# Designing a nanobody against a primase-like DNA-binding domain

The surface this nanobody covers is mostly helical. It offers a tryptophan, a stretch of small nonpolar side chains and a few charged residues, and it belongs to a primase-like DNA-binding domain-containing protein from Hyphomicrobium. Every structure and change in binding described here comes from computer prediction, with nothing measured at the bench.

Target sequence: MGDKVEELGWQVATFAADRLHPDEYSCVGSSAVWEAYLAWCRERHAVPLAFAVFHNEFEKVAEAVGMKRRQVGAHVNYDGVRVESTVTA

Starting nanobody: EVQLVESGGGLVQPGGSLRLSCAASGYTFSAYSNGWYRQAPGKGREFVAAISSRGSTIYADSVKGRFTISRDNSKNTVYLQMNSLRAEDTAVYYCAASDGSSPYLAYWGQGTQVTVSS

Residues are numbered sequentially along each chain, not by an antibody scheme. At the start, the binder's CDR3 loop and framework Tyr37 meet target Trp10. Framework Phe47 and CDR2 Ile58 cover target Ala13, Ala16, Ala17 and Val65, while CDR2 Ser52 and Arg54 engage target Asp18.

All substitutions are in the binder. Each variant is built on, and compared with, the best design so far, called the current lead.

## 1. S56Y and Y104H

Binder Ser56 in CDR2 only grazes target Ala17, Asp18 and His21, and Tyr104 in CDR3 only grazes target Lys4 and Leu8. What happens when the first becomes tyrosine and the second histidine?

Prediction: The modelled interaction gets stronger, and both substitutions enter the current lead. Tyr56 rests against target His21, while His104 lightly touches target Glu7 and Leu8. The backbone hydrogen bond from binder Gly100 to target Gln11 is lost. The new ring-to-ring contact may explain the gain, but neither substitution is tested alone.

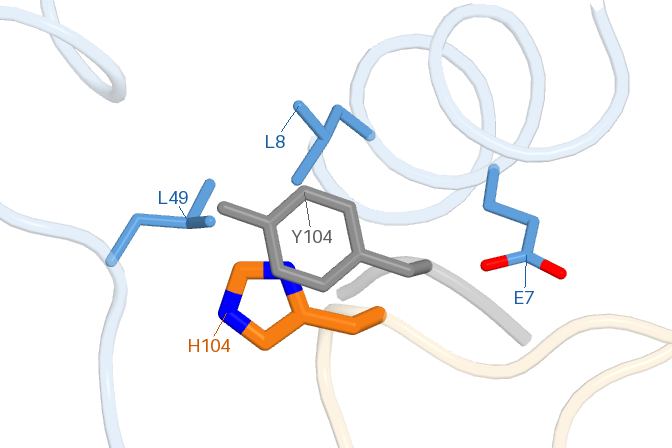
Y104H with target Glu7, Leu8 and Leu49, showing the old side chain in gray, the new one in orange and target residues in blue. The close-ups each come from a single predicted structure, whose polar contacts are dashed; a bond that most other predictions lack is treated as absent in the text.

## 2. S33Y, R54H and I58K

Binder Ser33 in CDR1 lies against target Trp10 and Thr14, and Ile58 covers target Ala16, Ala17 and Val65. Arg54 forms salt bridges with target Asp18 and Glu84 and a hydrogen bond to the Asp18 backbone, though it sits near the like-charged target Arg19. How does the complex respond to changing all three?

Prediction: The set is predicted to be very harmful, and the binder has no reliable placement. Tyrosine may crowd position 33, histidine is too short and too weakly charged to mimic arginine, and lysine brings a charge to a nonpolar patch. Any of these could be responsible.

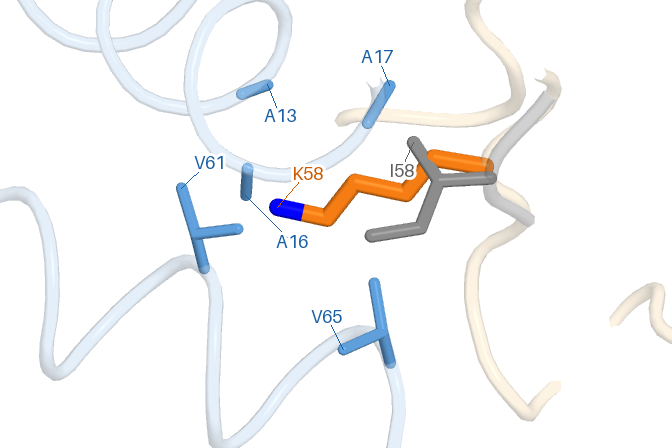
I58K laid onto the current lead's pose, with target Ala16, Ala17 and Val65.

## 3. N34D, G35M and S52T

Binder Asn34 and Gly35 in CDR1 just brush target Trp10, while Ser52 sits against target Asp18 and hydrogen-bonds to it. What do aspartate, methionine and threonine do in their places?

Prediction: They are predicted to weaken binding and are dropped. Asp34 has no consistent contact, and Met35 reaches target Trp10. Thr52 touches target Ala17 and Asp18 but lacks the hydrogen bond. That loss may outweigh the added packing, although the three effects cannot be separated.

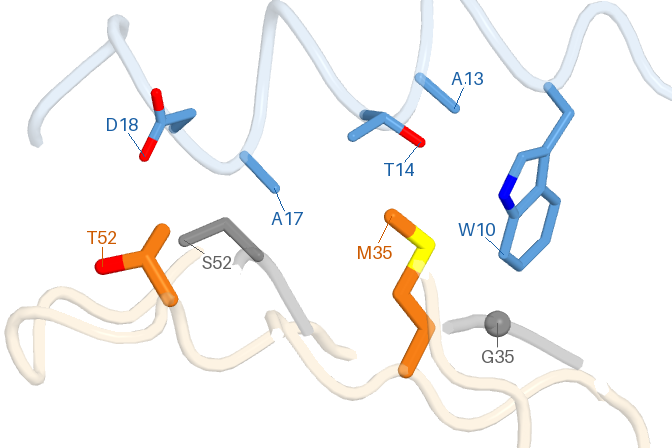
S52T and G35M with target Trp10, Ala17 and Asp18.

## 4. I58A and P103G

Binder Ile58 fills the patch of target Ala16, Ala17 and Val65, and Pro103 in CDR3 leans on target Gln11 and Leu49. What follows from shrinking both?

Prediction: The pair is predicted to destabilize the complex severely, leaving the binding geometry uncertain. Alanine probably leaves the patch underfilled, and glycine both removes the proline ring and makes the loop more flexible. Their separate costs are unknown, and neither is kept.

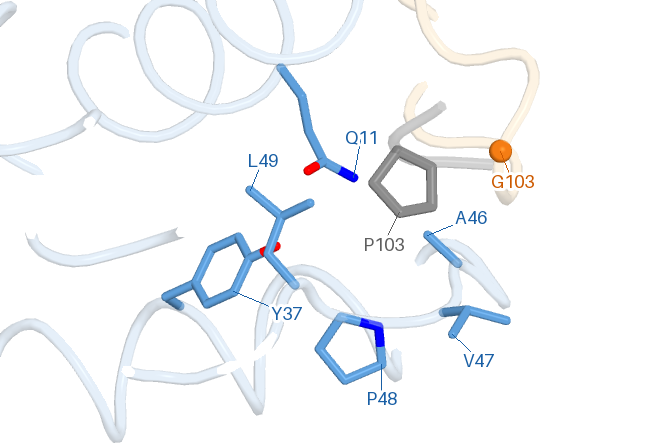
P103G with target Gln11, Pro48 and Leu49.

## 5. A96E and S101T

In the binder's CDR3, Ala96 contacts target Trp10, and Ser101 skims target residues Arg44 to Val47. How do glutamate and threonine fare here?

Prediction: The modelled interaction gets weaker, so the current lead stays. Glu96 still meets target Trp10, and Thr101 remains peripheral. Binder Ser52 gains contact with target Ala17, while binder Phe47 loses target Ala13. Partly burying a negative charge against the tryptophan is a plausible cost, though threonine may contribute.

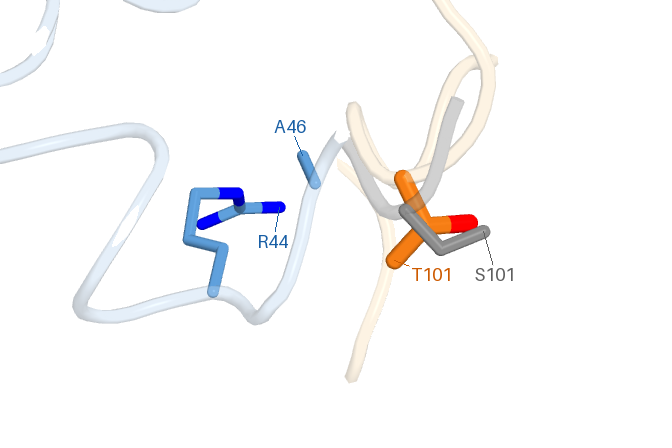
S101T with target Arg44 and Ala46.

## 6. S52Y

Binder Ser52 uses its small hydroxyl side chain to hydrogen-bond with target Asp18. What does tyrosine, with a hydroxyl on a large ring, do there?

Prediction: This substitution alone is predicted to weaken binding sharply and is discarded. No dependable arrangement of the two proteins emerges. The space beside the target helix is probably too tight for the ring, which would also carry the hydroxyl far from where serine holds it.

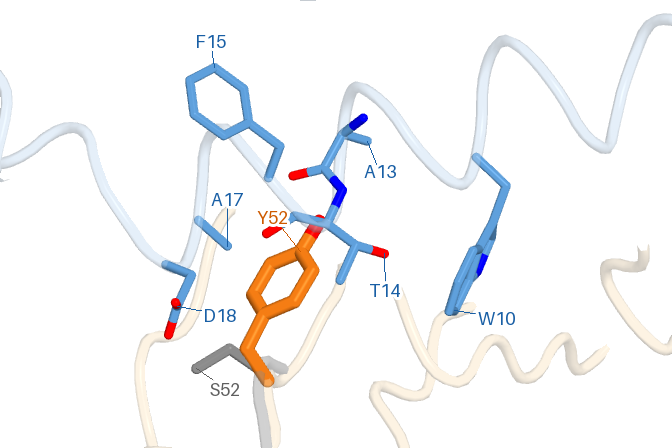
S52Y laid onto the current lead's pose, with target Thr14, Ala17 and Asp18.

## 7. L105Y

Binder Leu105 in CDR3 makes a backbone hydrogen bond to target Glu7. What is the effect of an aromatic side chain here?

Prediction: It is predicted to be harmless but no real improvement, and leucine stays. Tyr105 lies along target Lys4, Val5 and Glu6. New backbone hydrogen bonds join binder His104, Ala106 and Trp108 to target Glu7, Val5 and Asp3, respectively. These contacts do not explain the unchanged result, though ordering a possibly flexible chain end could offset their benefit.

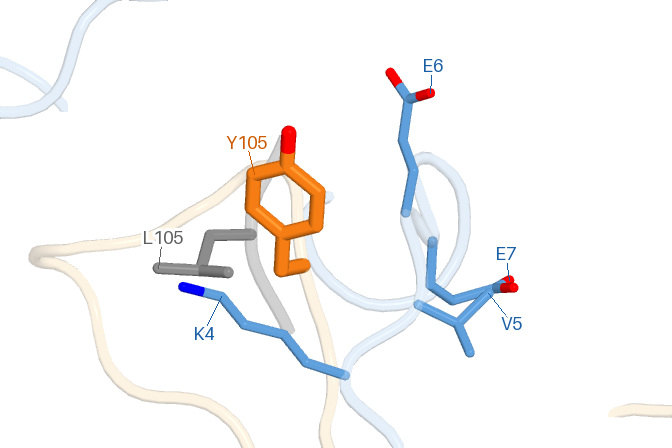
L105Y with target Lys4, Val5, Glu6 and Glu7.

## 8. S33L, R54H and A106Y

Binder Ser33 touches target Trp10 and Thr14, Arg54 pairs with target Asp18 and Glu84, and Ala106 in CDR3 has only glancing contact with target Glu7. What comes of leucine, histidine and tyrosine at these positions?

Prediction: The combination is predicted to be strongly harmful, with no trustworthy binding mode, and is set aside. Like variant 2, it enlarges residue 33 and removes the arginine. Crowding and lost salt bridges are both reasonable suspects, and Tyr106 cannot be excluded.

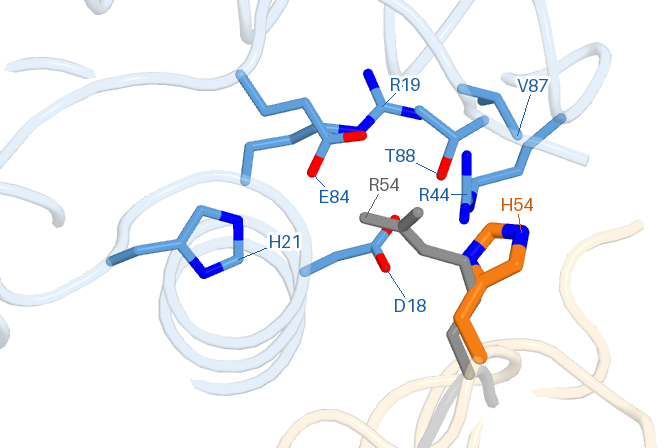
R54H with target Asp18, Arg19 and Glu84.

## 9. S52Y, Y59F and L105Y

Binder Ser52 bonds to target Asp18, the Leu105 backbone bonds to target Glu7, and Tyr59 in CDR2 just reaches target Val65. How do the two earlier tyrosine substitutions behave together when residue 59 also loses its hydroxyl?

Prediction: The modelled interaction gets much weaker, the binder's position is unresolved, and nothing is kept. S52Y is the likely cause, since it has a similar effect alone, whereas L105Y alone is neutral. Little can be learned about Y59F.

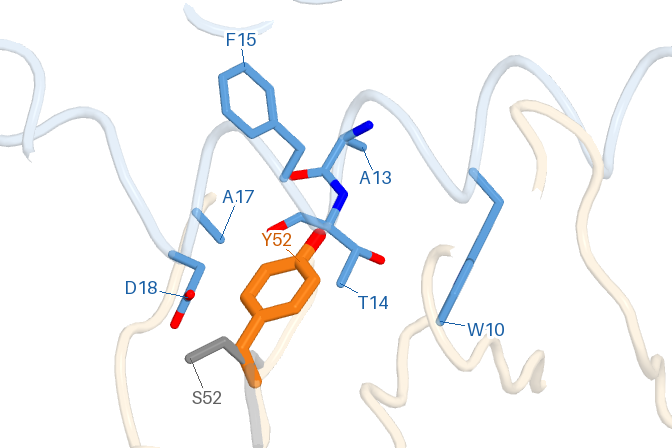
S52Y laid onto the current lead's pose, with target Ala13, Thr14, Ala17 and Asp18.

## 10. I58L

Binder Ile58 sits over target Ala16, Ala17 and Val65. Does it matter if leucine, its isomer, takes over?

Prediction: The swap is predicted to strengthen binding and joins the current lead. Leu58 touches the same three target residues, so the contacts alone do not explain the gain. Leucine branches one carbon farther from the backbone, which may fit this patch more comfortably.

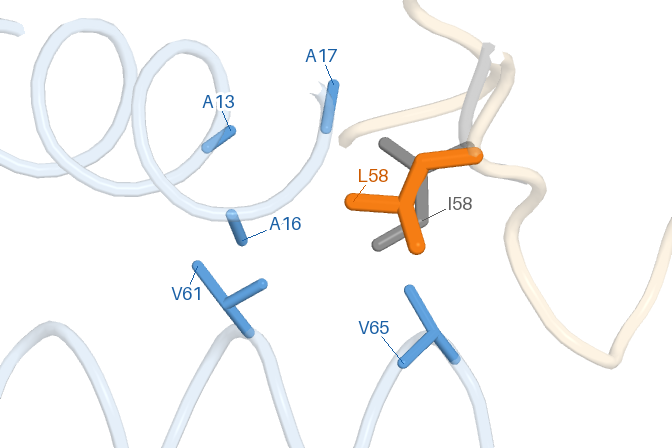
I58L with target Ala16, Ala17 and Val65.

## 11. R54S, Y59W and D99N

Binder Arg54 bridges target Asp18 and Glu84, Tyr59 grazes target Val65, and Asp99 in CDR3 makes a backbone hydrogen bond to target Arg44. What results from serine, tryptophan and asparagine?

Prediction: They are predicted to destabilize the complex greatly and are not adopted. The binder cannot be placed with confidence. Serine cannot form the salt bridges, and this outcome matches both earlier variants lacking Arg54. That implicates the arginine, although other substitutions accompany its loss each time.

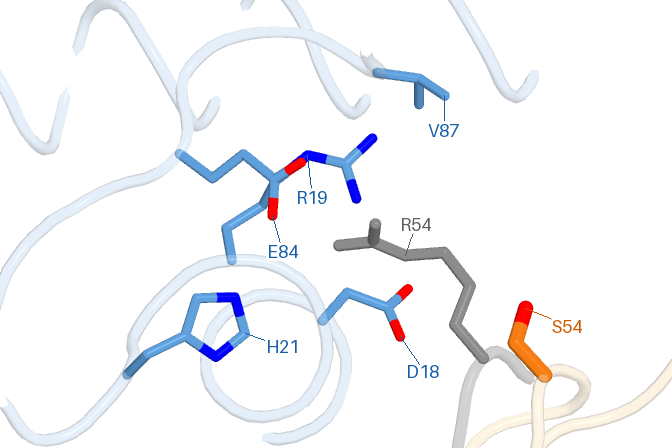
R54S with target Asp18, Arg19 and Glu84.

## 12. A96I

Binder Ala96 offers only a methyl group to target Trp10. What does a larger, branched hydrocarbon do?

Prediction: It is predicted to be very helpful, and Ile96 enters the current lead. Isoleucine keeps the contact with target Trp10, which now also meets binder Ala50 and hydrogen-bonds with binder Ser98. Binder Ala106 settles against target Glu7, while Pro103 loses target Gln11 and Leu49. The added nonpolar bulk probably encloses the tryptophan more snugly.

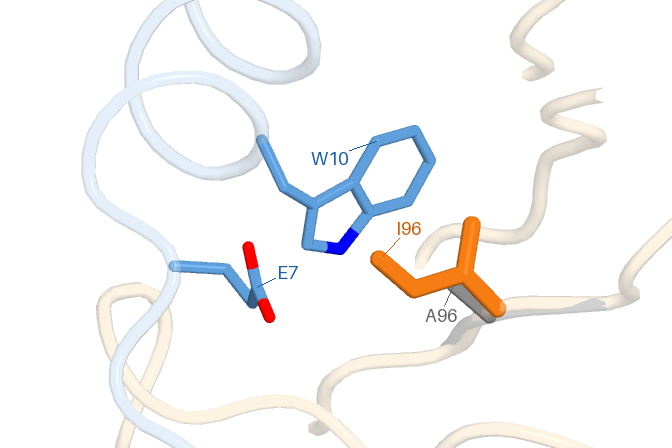
A96I with target Glu7 and Trp10.

## 13. D99S

In the current lead, binder Asp99 has no lasting contact with the target. Does trading its charge for a small hydroxyl matter?

Prediction: The modelled interaction is essentially unchanged, and aspartate stays. Ser99 makes no regular contact either, which suggests that this side chain contributes little to the interface.

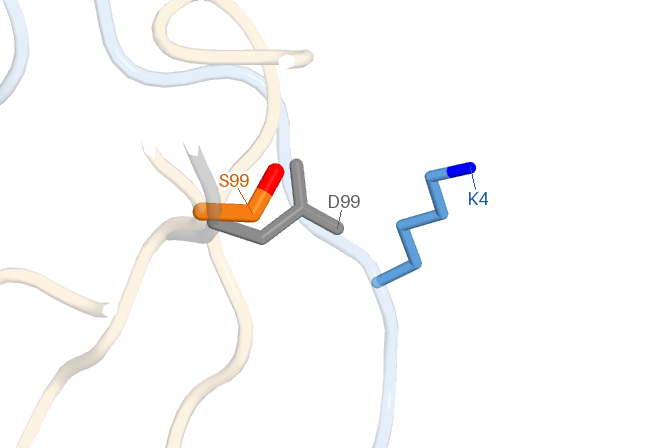
D99S with target Lys4.

## 14. N34S, S102R and Y107V

Binder Asn34 lightly touches target Trp10, while Ser102 and Tyr107 in CDR3 have no consistent target partners. What happens with serine, arginine and valine?

Prediction: The set is predicted to be harmless, with no clear benefit, so it is not carried forward. Ser34 still brushes target Trp10, and Arg102 and Val107 find no steady partners. Binder Pro103 regains target Gln11, apparently to little net effect.

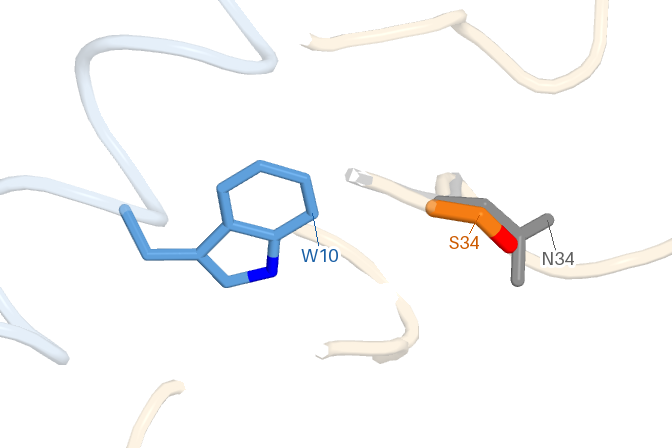
N34S with target Trp10.

## 15. A31S, S102R and Y107V

Binder Ala31 in CDR1, like Ser102 and Tyr107, makes no sustained target contact. How do the same two CDR3 substitutions fare with serine at position 31 and Asn34 retained?

Prediction: Together they are predicted to strengthen binding, and all three pass into the current lead. None of the new residues touches the target consistently. Binder Pro103 regains target Gln11, but it also does so in variant 14, so the contacts do not account for the gain. An indirect effect on loop shape is possible.

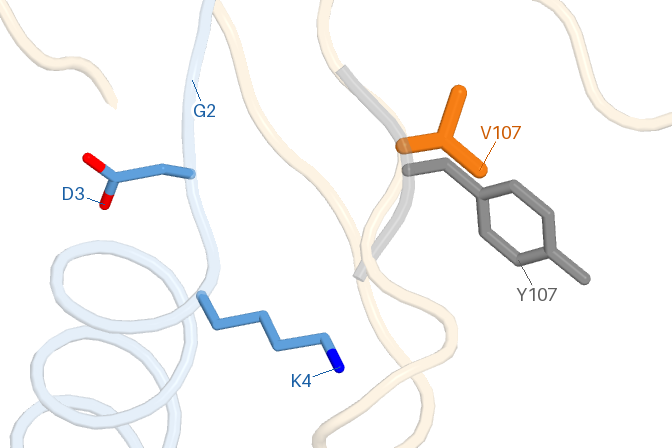
Y107V with target Gly2, Asp3 and Lys4.

## 16. I96R

Binder Ile96 rests against target Trp10, near the acidic target Glu7. What does a long, positively charged side chain do here?

Prediction: The modelled interaction gets far weaker, and isoleucine stays. Arg96 still touches target Trp10 and forms a salt bridge with target Glu7. However, binder Ser98 trades its hydrogen bond to that tryptophan for simple contact, and binder Ala106 and Asp61 lose their packing with target Glu7 and Val65, respectively. The salt bridge probably cannot repay the disturbed fit and a partly buried charge.

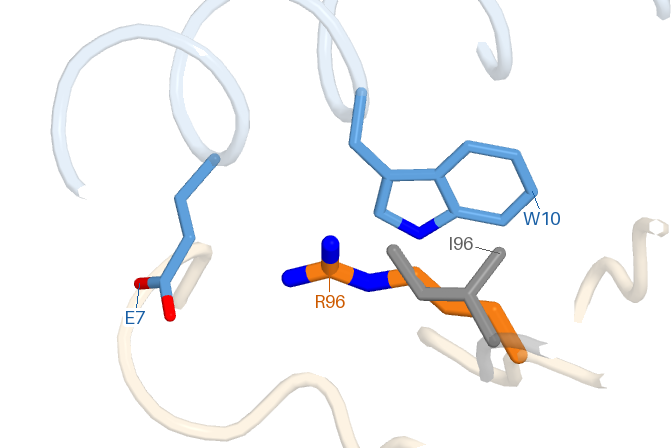
I96R with target Glu7 and Trp10.

## The resulting design

Variant 15 is the best overall, carrying A31S, S56Y, I58L, A96I, S102R, Y104H and Y107V. It is predicted to bind much more strongly than the starting nanobody, and its interface is modelled with confidence.

Final nanobody: EVQLVESGGGLVQPGGSLRLSCAASGYTFSSYSNGWYRQAPGKGREFVAAISSRGYTLYADSVKGRFTISRDNSKNTVYLQMNSLRAEDTAVYYCIASDGSRPHLAVWGQGTQVTVSS

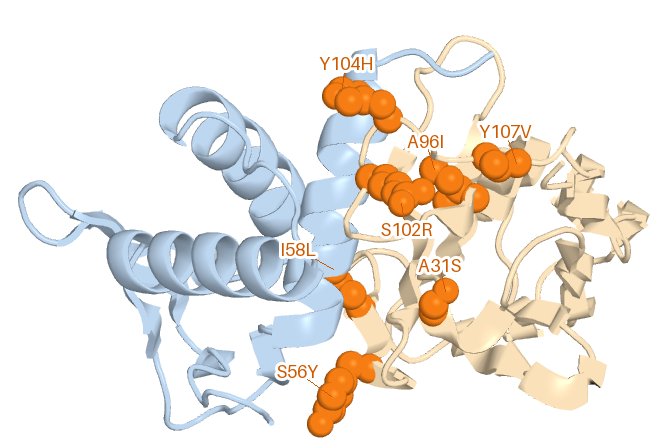
The whole final complex, with the target in pale blue, the binder in pale orange and side chains that differ from the start as orange spheres.

## What this target wants from a binder

The predictions favor a close, largely nonpolar fit around target Trp10. Isoleucine at binder position 96 gives the clearest gain, with Tyr37, Ala50 and a hydrogen bond from Ser98 completing the site.

On the patch of target Ala16, Ala17 and Val65, they favor leucine at binder position 58, alongside Phe47. Binder Asp61 and Lys64 hold the neighboring target backbone through hydrogen bonds.

Around target Asp18, they favor a small hydrogen-bonding serine at binder position 52 and, less certainly, arginine at 54 to reach target Glu84 as well. Binder Tyr56 against target His21 may help, though its effect is never isolated.

The predictions argue against a bulky ring at binder position 52 and a charge at 96. Evidence from combined substitutions also cautions against enlarging residue 33, removing Arg54 or Pro103, and making residue 58 small or charged. Binder positions 99 and 105 tolerate the single substitutions tried, and extra contacts with the target's N-terminal end bring no predicted advantage.